# Substitutions in a minibinder against ribosomal protein uL30

The target is bacterial large ribosomal subunit protein uL30.

Target sequence: MADEQKKTLHITQVKSSIGYKHDQGETLKALGLGKIGRTVHKVDNPCIRGMIFKVKHLVEVVED

Starting binder sequence: GGPLNPNEPWPWEEAAALMRAVVAERRPELAAAFDRKVAEADRNRDRPEYLAEDIRDFLIDFFLENGYSRADADAVWREVVRRR

Predicted structure:
Amino acid sequence: MADEQKKTLHITQVKSSIGYKHDQGETLKALGLGKIGRTVHKVDNPCIRGMIFKVKHLVEVVED
Amino acid sequence: GGPLNPNEPWPWEEAAALMRAVVAERRPELAAAFDRKVAEADRNRDRPEYLAEDIRDFLIDFFLENGYSRADADAVWREVVRRR
């Protein structure tokens, strides 16, 4: 079986965005987050990785 | 007053002060930690107010990081809303 399929990232918000620049809360919402405990599944690509980097201190990421 | 609208903006300094009062009353062992978290938030934030639901998440975050449950945070939050 070929194993060349794109990875997915499981991104869980684990911290509040209050106390950080406003654009970090906007980035969480663009990822589909915004509440502690919410998990989203995203295709691993540079755009998603860039968004995660902006909020790396607020989320946990598990790679498939 | 009545139940707090989760989408209503709430001035941060008023909310933080009220949360601080309730935390100190119910969980005095957490008062210093709460002060530190608020001070950190004040140094880095760029907004004067947040939706009540987001402020509740700040309180939940604080309790969870200190080994308490969401239920513990909810009890404090209910009293914060009651005093508002």

All structures and binding changes here are computed, not measured, and reflect how a structure prediction model rates each variant's interface.

## Mutant 1: arginine 45 to serine, aspartate 61 to tryptophan

This mutant is expected to be a much weaker binder than its parent, the starting design. In the parent, loop residue Arg45 rests against the target's Gly19. Asp61, on the binder's third helix, packs against the target's Lys15, Ser16 and Ile36, forming a salt bridge with Lys15 and a hydrogen bond to the Ser16 backbone. The mutant has no reliable pose, and either substitution could be responsible.

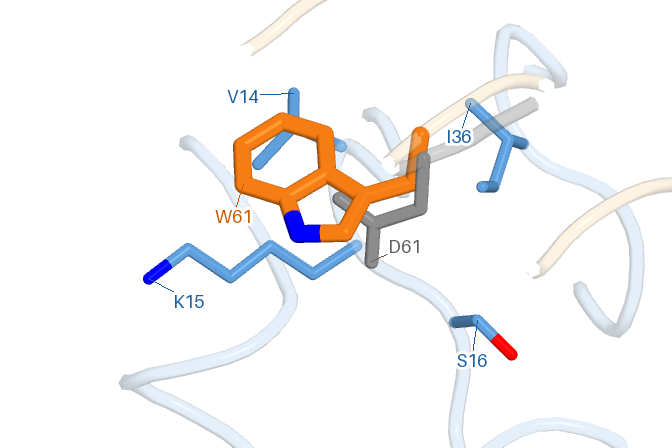
Aspartate 61 to tryptophan, with the old side chain gray, the new one orange, and the target's Val14, Lys15, Ser16 and Ile36 blue. Each close-up shows one of several predicted models, with close polar atoms joined by dashes; a bond that most other predictions lack is treated as absent in the text.

## Mutant 2: alanine 41 to aspartate, aspartate 61 to serine

Together these substitutions are predicted to weaken binding greatly, and the model cannot place the binder with confidence. Ala41, on the binder's second helix, just brushes the target's Ile18 and Gly19, where a charge may be unwelcome. Serine at 61 also cannot form the salt bridge to the target's Lys15.

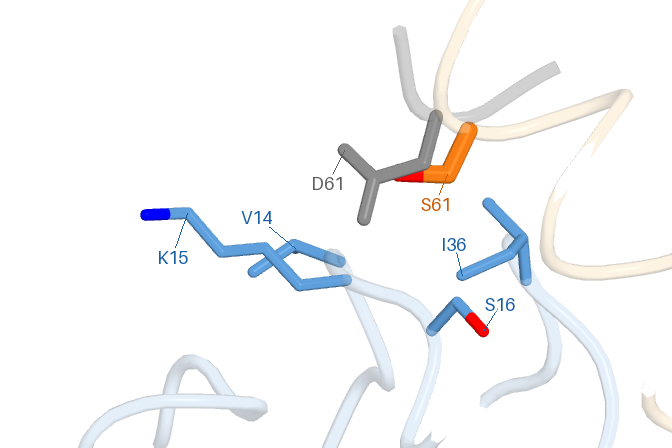
Aspartate 61 to serine, beside the target's Val14, Lys15, Ser16 and Ile36.

## Mutant 3: glutamate 53 to tyrosine

Tyrosine here is expected to make a far weaker binder. Glu53, on the binder's third helix, forms a salt bridge with the target's Lys35. A bulky, neutral ring cannot do so, but with the mutant's pose uncertain, the cause remains open.

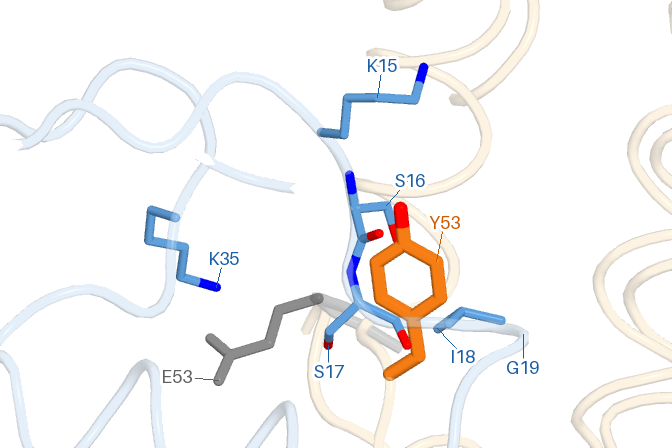
Glutamate 53 to tyrosine, overlaid on the parent's pose, with the target's Lys15 through Gly19 and Lys35.

## Mutant 4: aspartate 57 to glutamate, aspartate 61 to glutamate

Lengthening both acids is predicted to leave binding about the same, so the parent stays. On the third helix, Glu57 keeps the hydrogen bond to the target's Ile36 backbone but packs against Lys35 instead of Ile36. Glu61 reproduces the aspartate's contacts, and the binder's Glu53 gains a salt bridge with the target's Lys29.

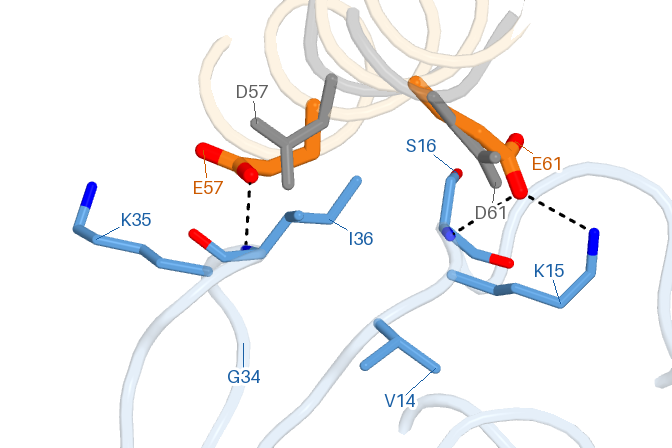
Aspartates 57 and 61 to glutamate, with the target's Val14 through Ser16 and Gly34 through Ile36.

## Mutant 5: aspartate 61 to glutamine

This substitution is predicted to weaken binding, and no dependable pose emerges. Glutamine resembles the glutamate just tolerated and can still form hydrogen bonds, but it is neutral. The comparison suggests that the target's Lys15 needs a negatively charged partner here.

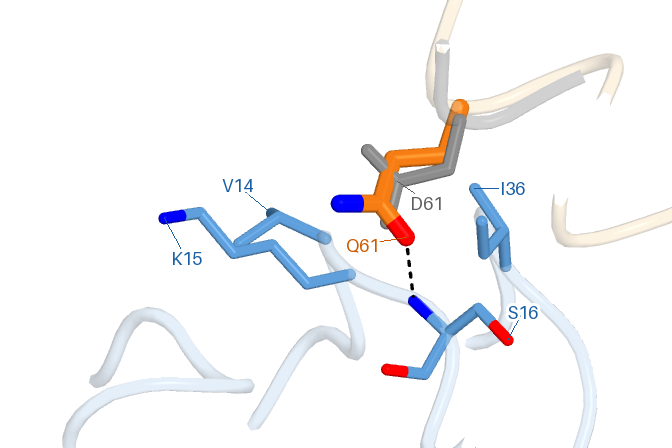
Aspartate 61 to glutamine, near the target's Val14, Lys15, Ser16 and Ile36.

## Mutant 6: aspartate 57 to glutamate

With this substitution alone, the mutant is expected to be a stronger binder, and it becomes the parent. Glu57 again holds the target's Ile36 backbone and lies against Lys35, although the binder's Glu53 loses its salt bridge to that lysine. The extra methylene probably suits packing along the lysine's long chain. Since mutant 4 shows no such gain, aspartate seems preferable to glutamate at 61.

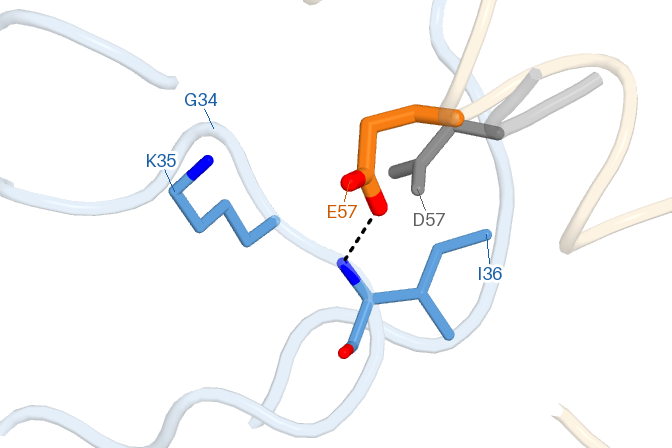
Aspartate 57 to glutamate, with the target's Gly34, Lys35 and Ile36.

## Mutant 7: phenylalanine 62 to valine

A weaker binder is expected from this substitution. Neither side chain at this third-helix position touches the target consistently, yet the binder's Asp46 stops packing on the target's Lys21, while its Asp54 comes against Ile18. The large ring may support the fold that positions these residues.

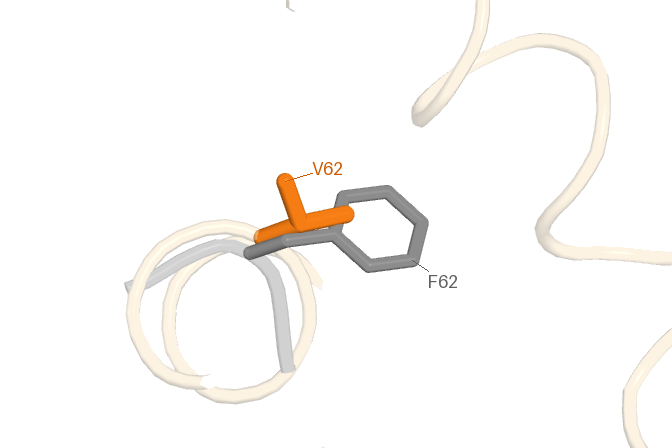
Phenylalanine 62 to valine, with no target residue close enough to draw.

## Mutant 8: leucine 51 to isoleucine, glutamate 57 to aspartate

The pair is predicted to weaken binding. Leu51, in a binder strand, grazes the target's Lys29, whereas isoleucine makes no lasting contact. Asp57 keeps its backbone hydrogen bond and packs on the target's Lys35 and Ile36. The binder's Ile60 also settles against Ile36, but its Asp54 loses a salt bridge with Lys29. The result fits a preference for glutamate at 57, though position 51 may contribute.

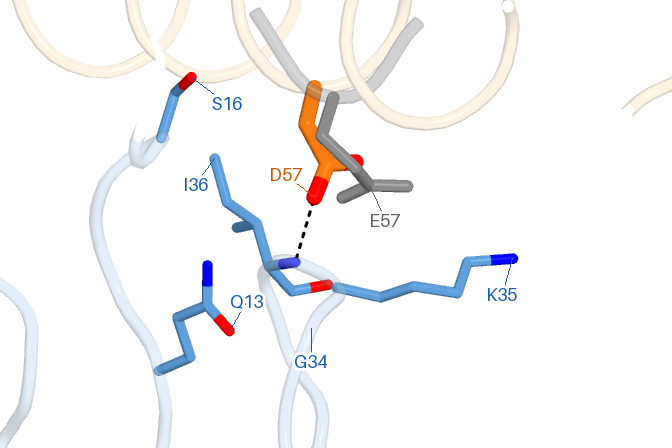
Glutamate 57 to aspartate, among the target's Gln13, Ser16, Gly34, Lys35 and Ile36.

## Mutant 9: isoleucine 55 to valine

Binding is predicted to be essentially unchanged, and the substitution is not kept. Both side chains reach from the third helix just to the edge of the target's Ile18, so the missing methyl group apparently does little.

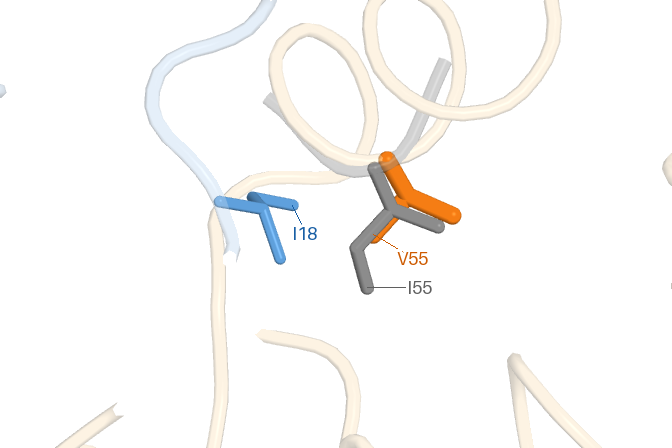
Isoleucine 55 to valine, beside the target's Ile18.

## Mutant 10: aspartate 61 to lysine

Reversing this charge is predicted to weaken binding severely. The aspartate's salt bridge is gone, and the model finds no convincing arrangement of the complex. A positive charge facing the target's Lys15 probably turns attraction into repulsion.

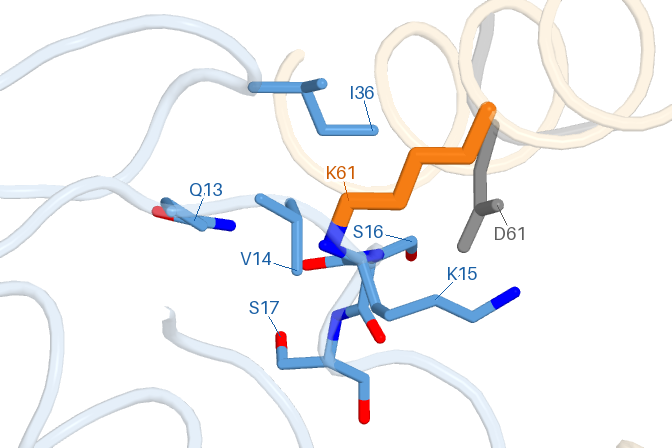
Aspartate 61 to lysine, overlaid on the parent's pose, with the target's Gln13 through Ser17 and Ile36.

## Mutant 11: arginine 47 to glutamine, isoleucine 55 to leucine

This double mutant is expected to be a stronger binder and takes over as the parent. In the loop, Gln47 preserves arginine's packing and hydrogen bond with the target's His22 while shedding a positive charge near a lysine-rich surface. Leu55, branching farther from the backbone, packs against the target's Ile18, which isoleucine only skims. Either substitution, or both, could supply the gain.

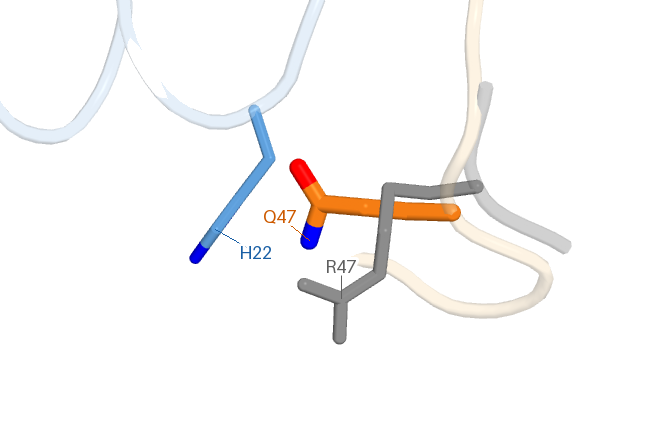
Arginine 47 to glutamine, with the target's His22.

## Mutant 12: phenylalanine 58 to leucine

Here the mutant is expected to be a much weaker binder. Phe58, on the third helix, packs against the target's Ile18. Leucine still reaches Ile18 and also meets Ser16, but the binder's Arg45 loses its packing on the target's Gly19. The broad ring may seat this target loop in a way the smaller side chain cannot.

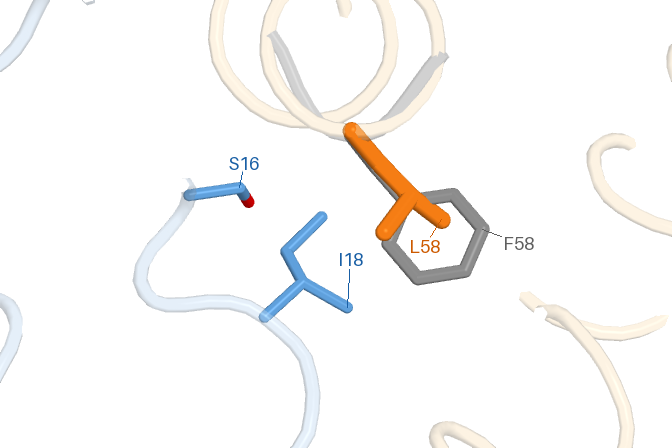
Phenylalanine 58 to leucine, beside the target's Ser16 and Ile18.

## Mutant 13: asparagine 44 to histidine, arginine 70 to isoleucine

These substitutions are predicted to make little difference to binding, and neither is retained. Asn44, on the second helix, has a backbone hydrogen bond to the target's Lys21, while histidine only brushes Gly19, Tyr20 and Lys21. On the fourth helix, Ile70 gives up arginine's hydrogen bond to the target's Ile36 backbone. These bonds may be dispensable, or offset by new packing of the binder's Ile60 on Ile36.

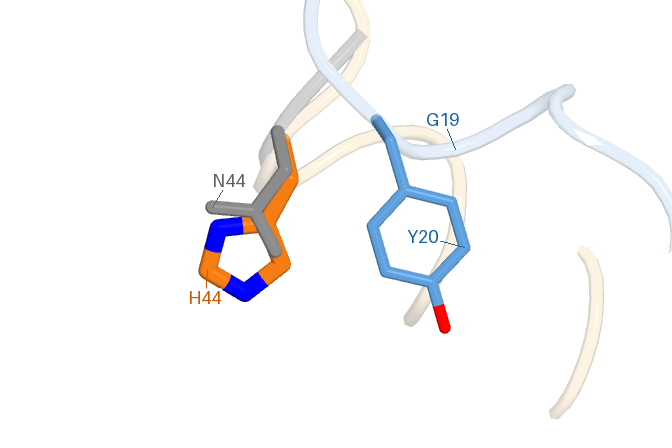
Asparagine 44 to histidine, near the target's Gly19 and Tyr20.

## Mutant 14: aspartate 54 to histidine, aspartate 61 to glutamate

A far weaker binder is expected, with no trustworthy pose. In this parent, third-helix Asp54 lightly touches the target's Ser16, Ile18 and Lys29, and histidine there adds bulk and removes a negative charge. Glu61 keeps the aspartate's contacts in mutant 4, so suspicion falls mainly on His54, although it is not tested alone.

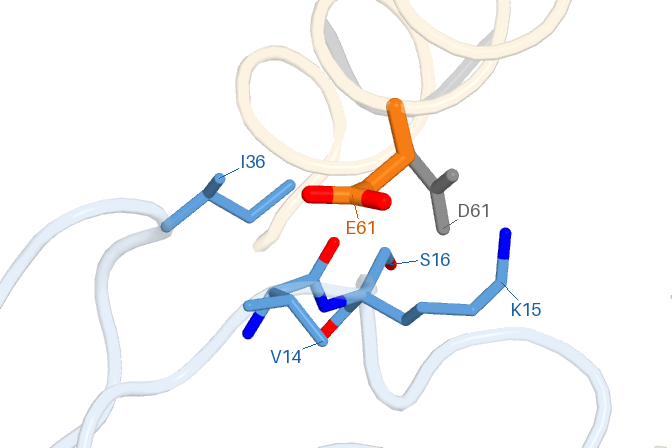
Aspartate 61 to glutamate, overlaid on the parent's pose, with the target's Val14, Lys15, Ser16 and Ile36.

## Mutant 15: glutamate 53 to tyrosine

In the current parent, this substitution is again predicted to weaken binding sharply, leaving the pose unresolved. Glu53 now has no steady contact with the target, so a lost salt bridge cannot explain both tyrosine results. Overall charge or the ring's bulk may matter instead.

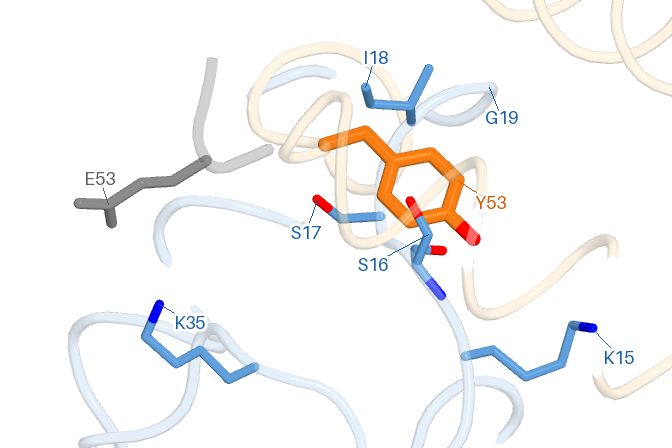
Glutamate 53 to tyrosine, laid onto the parent's pose, with the target's Lys15 through Gly19 and Lys35.

## Mutant 16: aspartate 46 to asparagine

Swapping acid for amide is predicted to weaken binding greatly. Loop residue Asp46 packs against the target's Lys21 and His22 and hydrogen-bonds to the His22 backbone. Asparagine keeps the bond but loses the packing. Because the two are almost the same size, the negative charge probably helps hold this loop close.

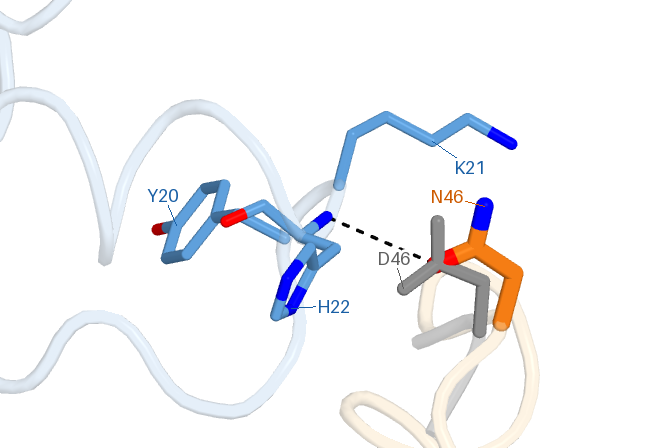
Aspartate 46 to asparagine, with the target's Tyr20, Lys21 and His22.

## Mutant 17: alanine 41 to leucine

Leucine here is expected to give a much weaker binder, which the model cannot position reliably. The binder's Ala41 sits just against the target's Ile18 and Gly19. There may be no room for anything larger, which would also fit the aspartate in mutant 2.

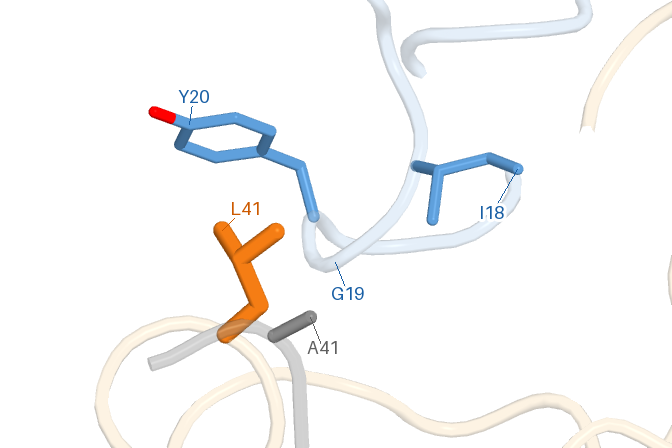
Alanine 41 to leucine, near the target's Ile18, Gly19 and Tyr20.

## Mutant 18: isoleucine 60 to valine

Shortening this side chain is predicted to strengthen binding, and the mutant becomes the parent. Both residues make only glancing contact from the third helix with the target's Ile36, so the contacts do not explain the gain.

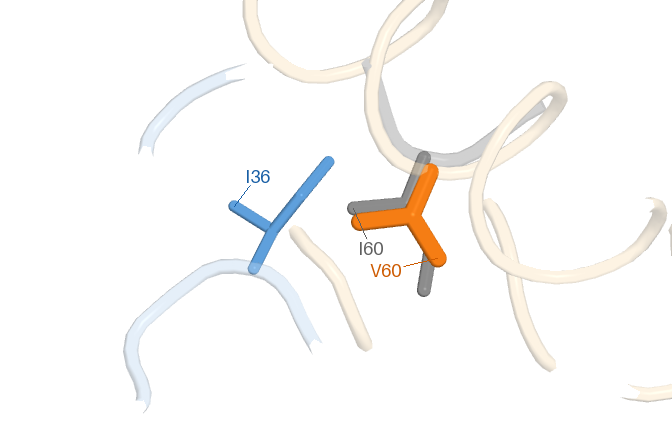
Isoleucine 60 to valine, beside the target's Ile36.

## Mutant 19: aspartate 46 to tyrosine, glutamate 53 to leucine

This mutant is expected to be a far weaker binder and has no well-defined pose. It loses Asp46, which lies against the target's Lys21 and His22, and Glu53, which grazes the target's Lys29. Both positions are already sensitive to neutral replacements, so either could be responsible.

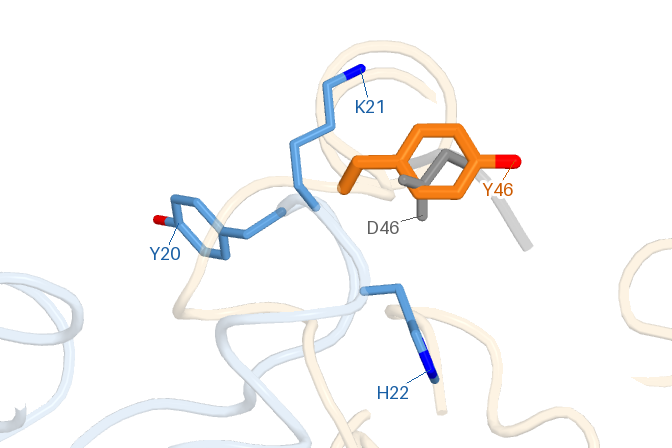
Aspartate 46 to tyrosine, overlaid on the parent's pose, with the target's Tyr20, Lys21 and His22.

## The final design and what the target wants

The best design is mutant 18, which carries arginine 47 to glutamine, isoleucine 55 to leucine, aspartate 57 to glutamate and isoleucine 60 to valine. It has a confidently modelled interface and is expected to be a much stronger binder than the starting design.

Final binder sequence: GGPLNPNEPWPWEEAAALMRAVVAERRPELAAAFDRKVAEADRNRDQPEYLAEDLREFLVDFFLENGYSRADADAVWREVVRRR

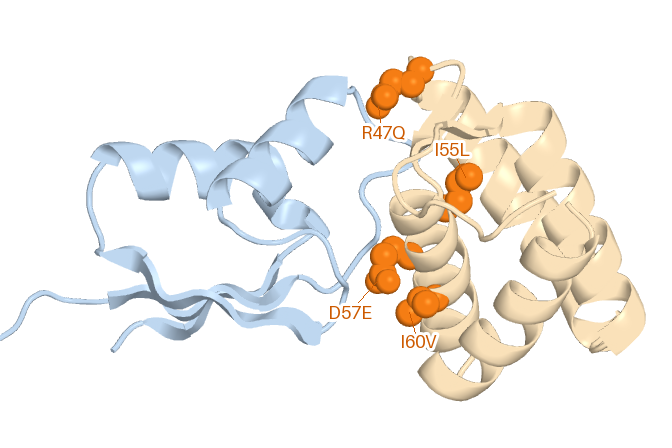
The final complex, with the target pale blue, the binder pale orange, and side chains that differ from the start as orange spheres.

The predictions favor acidic binder residues facing the target's lysines. Asp61 pairs with Lys15 and binds the Ser16 backbone, Glu57 lies along Lys35 and binds the Ile36 backbone, and Asp46 meets Lys21 and His22. The binder's Asp54 and Glu65 form salt bridges with Lys29 and Lys15 respectively, though neither is tested alone.

The target's Ile18 calls for hydrophobic partners, supplied by the binder's Trp12, Tyr50, Leu55 and Phe58, and at 58 the ring is favored over leucine. The target's His22 accepts a neutral hydrogen-bonding partner in Gln47. The predictions also favor valine at binder position 60, and keeping Glu53 and Phe62 despite their scant direct contact.

The changes to avoid, by these predictions, are neutralizing the binder's acids at 46, 53 or 61, placing a positive charge at 61, enlarging Ala41, and shrinking the rings at 58 or 62.